The starting design is a 64-residue minibinder that lays two helices against a PadR-family DNA-binding transcriptional regulator from Cytophagales.

Target sequence: MYIRFMNSTELLKGTLTTILLKLLDENGKMYGYELTQKVKELSDNKILIKEGSLYPALHKLLSDGLVEVETVNVGKRIRKYYSITKQGQERKIALYNELSEFIKTIQHIVFPHQKASFL

Starting design: DDPDEKEFLLQFLRAILAALFESKGIKVSEESIKRLREFLRQFLRRNGFSDSEIEEALRALFGQ

Co-folded model of the target and the binder:
């Protein structure tokens, strides 16, 4: 199945934001460092999100109303916790479907054949 | 585009390929690898990678 992307930069930006929305939906509120550590753990250390990609993605999600932020005092420090909104949960489903179709395309290229029962 | 975003995309692609190639020990045909390489080349080009960045990325992903 061929899926045409309207904008090549849309998929690049959508991949990280999709992962962040999924994590926040599954784990509740998290702060930035927790998000990077969770991705690192889940990817078996293959994905190390840097601040230069993390915070622009979080800013985009905030601007789009897909997450919200709460400032909490942790001892003498101030920490920003992010949580998914209802709009974010709805958007997550659409974004996940787009990413899933990309992965399925790769799977089809790698494993194109189905077993035949009668040979 | 943004170097950190490009790095994330490559890390993500590497993780996908590792999961697929480690699955069940099934050997992937040379033709399938060639098709995947070309698919990823066009994908990376659409995501703002230059030709030299694309060749470097493909080398890292496929070990050539």
């Amino acid at each position: 199945m061929y899926i045409r992307f309207m904008n090549s930069t849309e998929l690049l930006k959508g991949t990280l934001t999709t992962i962040l929305l999924k994590l926040l939906d599954e784990n509740g509120k998290m702060y930035g460092y927790e998000l990077t550590q969770k991705v690192k753990e889940l990817s078996d250390n293959k994905i190390l999100i840097k601040e230069g990609s993390l915070y622009p993605a979080l800013h985009k999600l905030l601007s789009d109303g897909l997450v919200e932020v709460e400032t909490v005092n942790v001892g003498k420090r101030i920490r920003k916790y992010y949580s998914i909104t209802k709009q974010g949960q709805e958007r997550k489903i659409a974004l996940y479907n787009e990413l899933s179709e990309f992965i399925k395309t790769i799977q089809h290229i790698v494993f194109p054949h189905q077993k035949a029962s009668f040979l | 585009d943004d170097p950190d975003e490009k790095e994330f995309l490559l890390q993500f692609l590497r993780a996908i390929l590792a999961a697929l190639f480690e699955s069940k020990g099934i050997k992937v045909s040379e033709e399938s690898i060639k098709r995947l390489r070309e698919f990823l080349r066009q994908f990376l080009r659409r995501n703002g990678f230059s030709d030299s960045e694309i060749e470097e990325a493909l080398r890292a992903l496929f070990g050539q």

On the binder's first helix, D4 and E7 meet target K50, F8 and F12 share a largely hydrophobic patch around target T15 and I19, and L20 reaches target I106. On its second helix, F39 and F43 lean against target F102. All structures and binding outcomes here are computed, and none has been checked by experiment. Each trial edits the binder in the working design, the best version so far.

The first trial makes E5L and L9F. The variant is predicted to bind the target better than the starting design. In the first helix, binder E5 touched only target S53, whereas leucine also reaches L12, K13 and L16. Binder L9 met only target L12, whereas phenylalanine adds L11, T15 and F102. Both side chains plausibly cover more of a greasy surface, though their contributions cannot be separated. Both edits enter the working design.

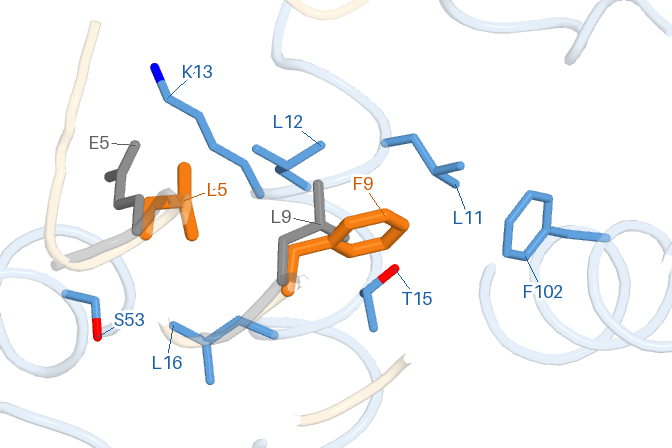
E5L and L9F beside target L11, L12, K13, T15, L16, S53 and F102, with old side chains in gray, new ones in orange and target residues in blue. Throughout, dashed lines are the polar contacts of just the one model drawn; the text counts only contacts that most of the models share.

Next come F12N, F21I and F39Y. In silico, they should lower affinity sharply. The binder no longer settles into a reliable position, so there are no new contacts to read. Binder F12 had rested on target T15, I19, I47 and L99, F21 on V110, and F39 on F102, T105 and I109. Disturbing these hydrophobic contacts together may be too much, and the edits are dropped.

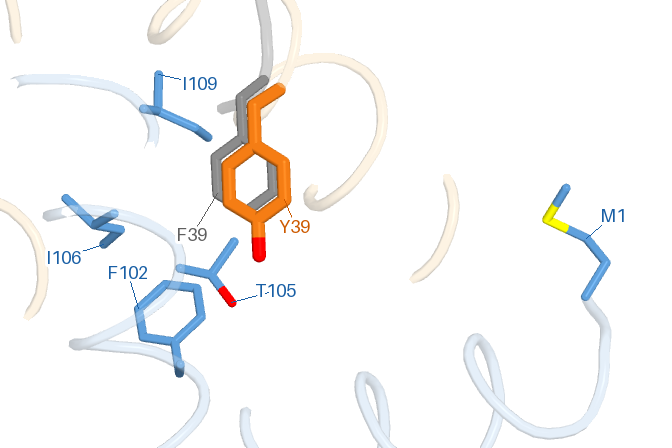
F39Y with target F102, T105, I106 and I109.

With D2N and F9H, predicted binding appears diminished. Binder N2 makes a hydrogen bond to the backbone of target G52, which the aspartate only grazed. Binder H9 touches target L12 and hydrogen-bonds to its backbone, but gives up L11, T15 and F102. The new polar bonds apparently do not repay the lost hydrophobic cover. Neither edit is kept.

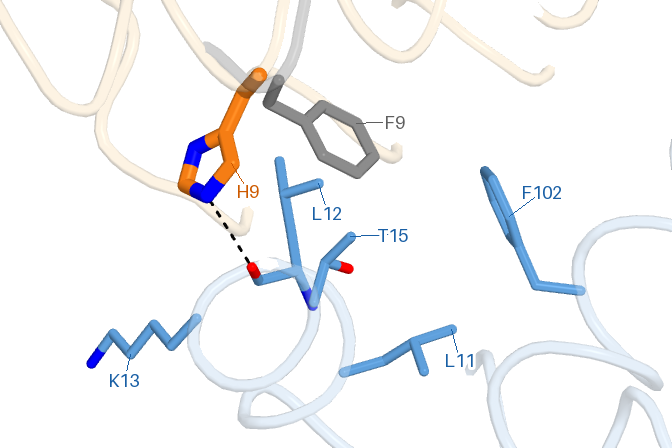
F9H with target L11, L12, T15 and F102.

The following trial puts S32E and R35K in the second helix. This variant is expected to bind about as strongly as the working design. Binder E32 loses serine's hydrogen bond to the backbone of target V110, but still touches that residue and adds P112. Binder position 35 only brushes target I109 with either side chain. This edge of the interface seems tolerant, and the working design stands.

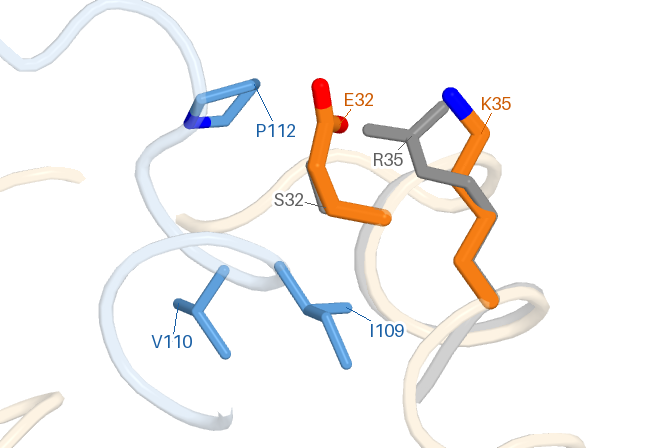
S32E and R35K with target I109, V110 and P112.

R35K returns, now with F8R. Predicted affinity falls far below that of the working design. Binder F8 nestled among target T15, L16, I19, I47 and I49, while arginine retains only L16 and hydrogen-bonds to S53. Binder K35 again skims target I109. Since R35K was tolerated in the previous pairing, the likelier cause is a charged side chain replacing a ring in a hydrophobic pocket. The pair is discarded.

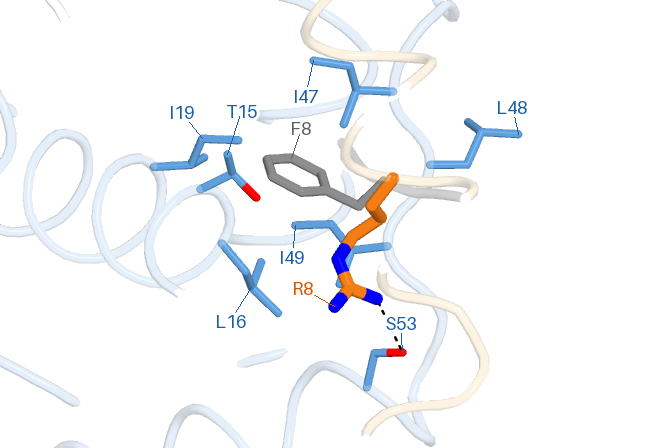
F8R with target T15, L16, I19, I47, I49 and S53.

Once F9M, R14Y and L17A are made in the first helix, the binder is modelled to hold the target far more loosely. Binder M9 touches target L12 and K13 but misses L11, T15 and F102. Binder Y14 makes firmer contact with target K46 than arginine did, while A17 loses leucine's faint touch on target I106. Leaving the site of the F9 ring uncovered may contribute, though any of the edits could matter. None is retained.

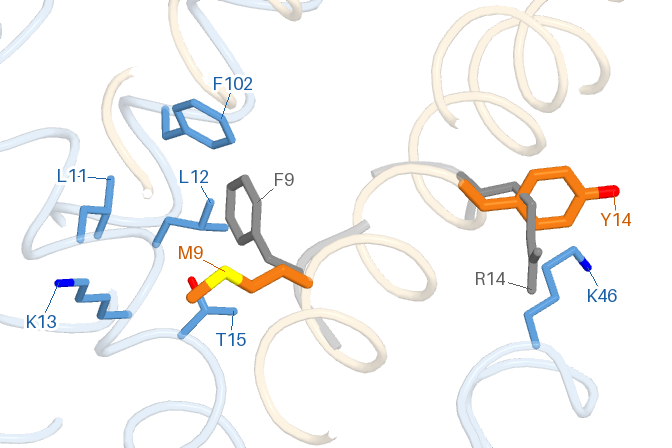
F9M and R14Y with target L11, L12, K13, T15, K46 and F102.

The variant carrying F8N and N47Y is predicted to be a much worse binder than the working design. Binder N8 hydrogen-bonds to target S53 and abandons the hydrophobic pocket, and neighbouring binder F12 loses target I19 and I47. At the end of the second helix, binder Y47 keeps asparagine's contact with target S8 and adds L11. Asparagine is neutral, so the resemblance to F8R suggests a problem of lost nonpolar bulk beyond charge alone. Both edits are set aside.

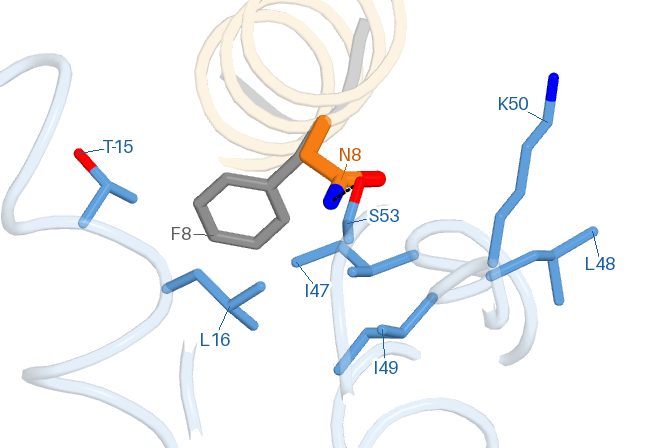
F8N with target T15, L16, I47, I49 and S53.

F9H, L20W and S32F together should, in silico, lower affinity greatly. No dependable bound arrangement emerges. Binder F9 had covered the patch around target L12, L20 had met target Q107 and F111, and S32 had hydrogen-bonded to target V110. The larger rings at 20 and 32 might crowd the target, but without a trustworthy structure that remains a guess. The working design is unchanged.

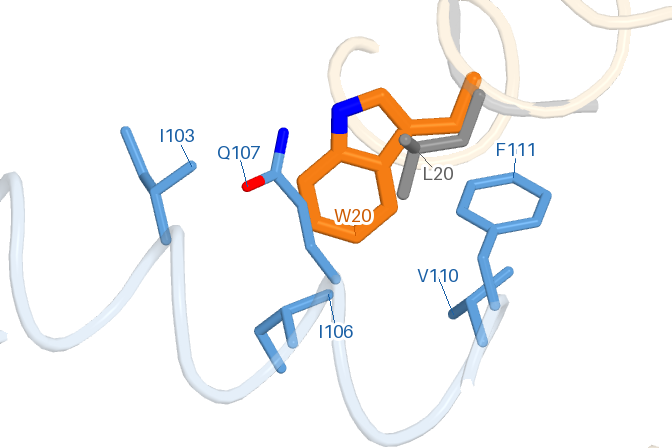
L20W with target I103, I106, Q107, V110 and F111.

In the presence of I26L and F49N, both in binder loops, computed binding appears weaker. Binder L26 touches target F111 just as isoleucine did. Binder N49 has no lasting target contact, whereas phenylalanine lay against target L12. Uncovering that leucine is a plausible cost, although the ring may also support the binder's own fold. Neither edit goes forward.

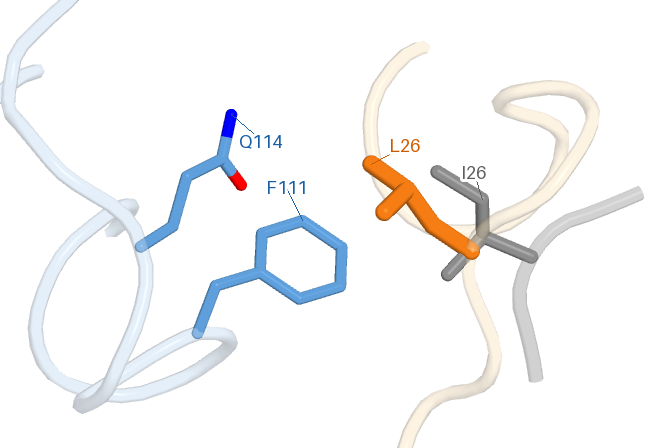
I26L with target F111 and Q114.

The next trial pairs D1Y with R46L. The variant is expected to bind less strongly than the working design. At the binder's N-terminus, tyrosine loses aspartate's glancing contact with target T9. In the second helix, binder L46 meets target M6, where arginine had brushed N7 and S8. These small peripheral changes do not explain the decline, and the edits are dropped.

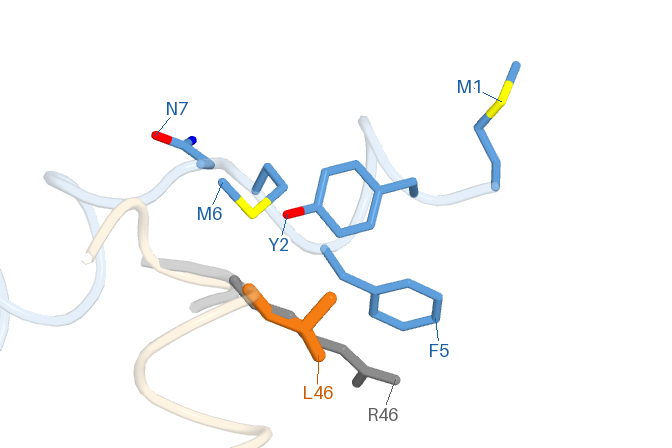
R46L with target F5, M6 and N7.

With A15V, S32R and F43V, predicted affinity improves over the working design. Binder V15 offers a larger nonpolar side chain to the same target K46 and I47. Binder R32 trades target V110 for P112, and V43 keeps target F102 while releasing L11. Elsewhere, binder L20 gains target I106 and L36 gains V110, although other contacts lapse. The helices may be seating a little differently, and no single edit can be credited. All three join the working design.

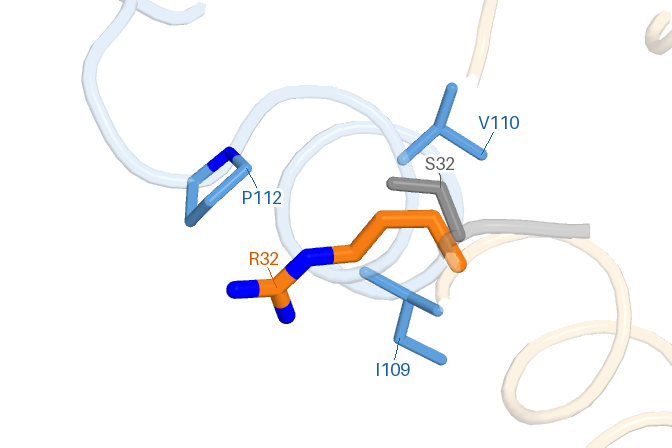
S32R with target I109, V110 and P112.

Once Q11V, F12V and F39I are introduced, the binder is predicted to grip far more loosely. Binder V11 still touches target I47 but cannot make glutamine's hydrogen bond to the L48 backbone. Binder V12 keeps target T15 and loses I19 and L99. Binder I39 keeps target I109 and finds F5, but leaves F102, T105 and I106. The replacements are all hydrophobic, which suggests that reach and shape matter as well as greasiness. They are not kept.

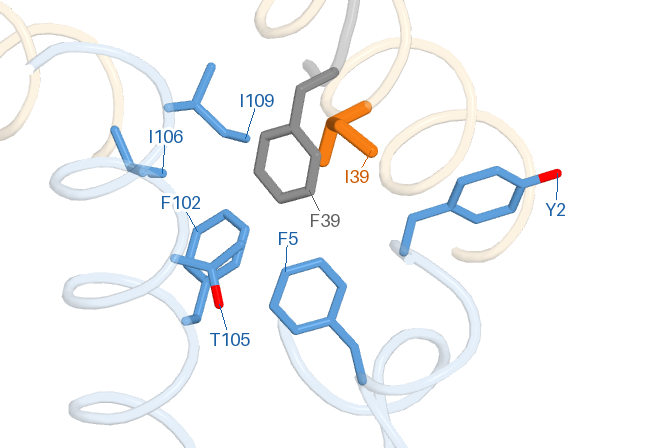
F39I with target F5, F102, T105, I106 and I109.

The D2Q and Q11R variant is modelled to be about as good a binder as the working design. Binder Q2 loses aspartate's light touch on target G52 and S53, while binder D1 picks up a backbone hydrogen bond with G52. Binder R11 still lies along target I47 and moves its hydrogen bond from the backbone of L48 to that of K46. One long hydrogen-bond donor seems able to replace another here. The working design stays as it is.

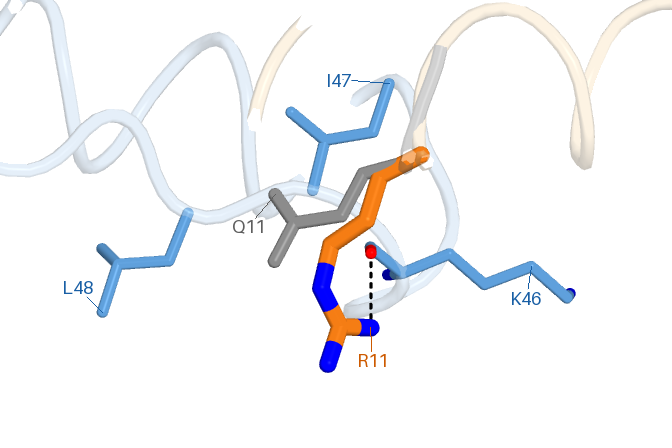
Q11R with target K46, I47 and L48.

F12N is tried again, this time with V28S. In silico, the pair should lower affinity. Binder N12 touches target T15 and I47 but falls short of I19 and L99. In the loop between the helices, binder S28 keeps target V110 and hydrogen-bonds to its backbone, but loses F111, as does binder I26. Both edits put small polar groups against hydrophobic surface, a likely reason for the decline. Both are discarded.

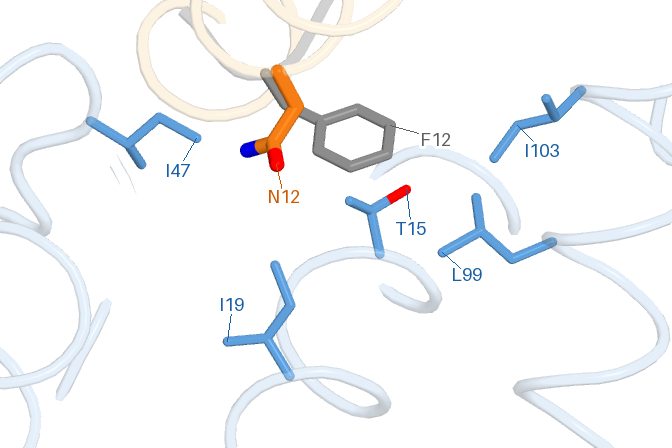
F12N with target T15, I19, I47 and L99.

With D1S and L20V, predicted binding appears enhanced. Binder S1 forms a backbone-to-backbone hydrogen bond with target G52, where aspartate had no persistent contact. Binder V20 keeps target I106, Q107 and V110 while letting go of F111, and binder L17 now rests against I106. The smaller valine may let the helix settle closer. The G52 bond also appeared with D2Q and Q11R without a gain, so it is an uncertain explanation. Both edits are carried into the working design.

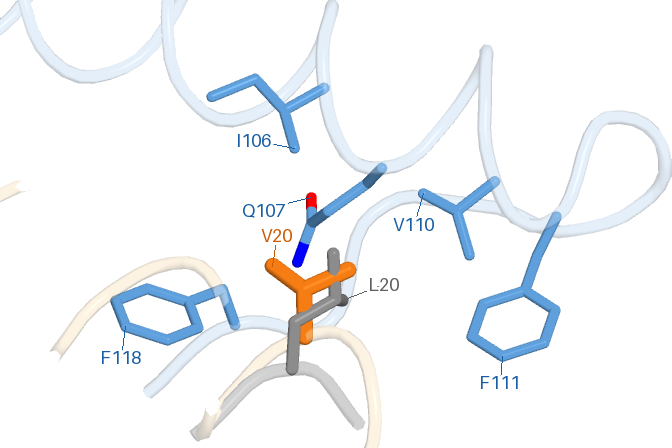
L20V with target I106, Q107, V110 and F111.

The trial after that combines K24Q and N47I. This variant is expected to bind about as strongly as the working design. In the loop, binder Q24 meets target F111 and Q114 just as lysine did. Binder N47 touched target T9 and L12 and hydrogen-bonded to the L11 backbone, whereas isoleucine leans on S8, L11 and L12. Binder F49 meanwhile loses target L12. The gains and losses may simply balance, and the edits are not taken up.

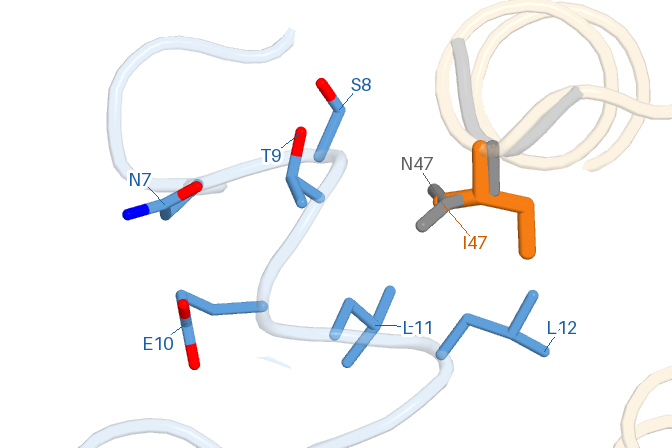
N47I with target S8, T9, L11 and L12.

For L5F, F8D and F9I, computed affinity is greatly diminished. Of target L12, K13, L16 and S53, binder F5 retains only K13. Binder D8 leaves the hydrophobic pocket and hydrogen-bonds to target S53, as arginine and asparagine did. Binder I9 keeps only target L12. Much of the first helix's nonpolar contact disappears at once, which probably accounts for the drop. None of the edits is kept.

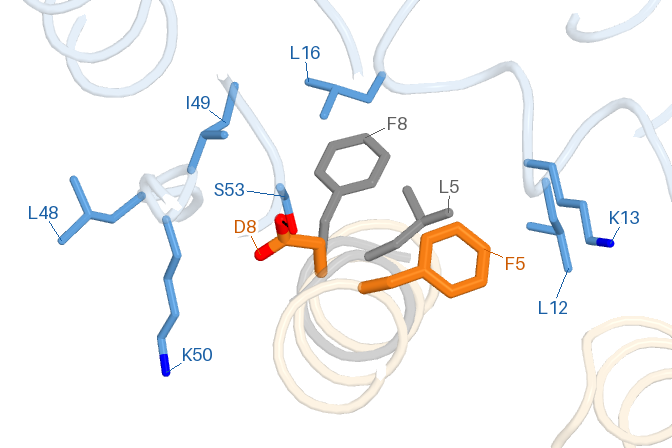
F8D and L5F with target L12, K13, L16, I49 and S53.

Once E7D and L36K are in place, the binder is predicted to hold the target much more loosely. The shorter binder D7 preserves the salt bridge with target K50 but no longer lies against its side chain. Binder K36 shifts from target I106 to H108, and binder V20 and F21 both lose target V110. A charge beside this hydrophobic face may unsettle it, though the two edits are not tested apart. They are dropped.

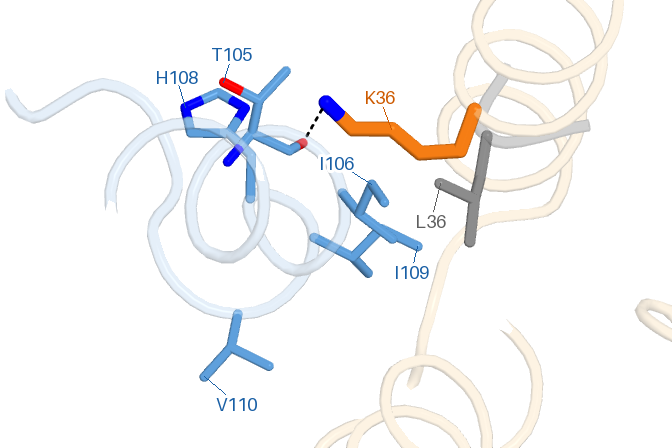
L36K with target T105, I106, H108, I109 and V110.

The best design overall carries D1S, E5L, L9F, A15V, L20V, S32R and F43V. It is predicted to bind far better than the starting design, with a confidently modelled interface.

Final design: SDPDLKEFFLQFLRVILAAVFESKGIKVSEERIKRLREFLRQVLRRNGFSDSEIEEALRALFGQ

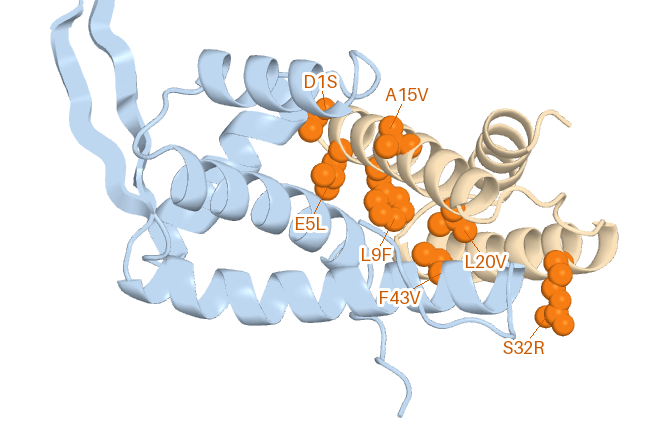
The whole final complex, with the target in pale blue, the binder in pale orange and side chains that differ from the start as orange spheres.

Because edits always came in groups, the lessons are inferences. Above all, the predictions favor large hydrophobic side chains on the binder's first helix: F8 among target T15, L16, I19, I47 and I49, F9 spanning target L11, L12, T15 and F102, and F12 reaching target I19 and L99. Binder L5 extends this cover over target L12 and L16, and binder F49 also meets L12.

Along the target helix from F102 to V110, the predictions favor nonpolar partners of fitting size: phenylalanine at binder positions 21 and 39, leucine at 17 and 36, and compact valine at 20, 28 and 43. At the rim, they keep binder E7 paired with target K50 and a long hydrogen-bond donor at binder position 11, while positions 24, 32, 35 and 47 accept some variation.

What they suggest avoiding is polar, charged or smaller replacements for the rings at binder positions 8, 9 and 12, and probably a charge at 36. On this target, a new hydrogen bond is not predicted to make up for leaving the hydrophobic core of the site uncovered.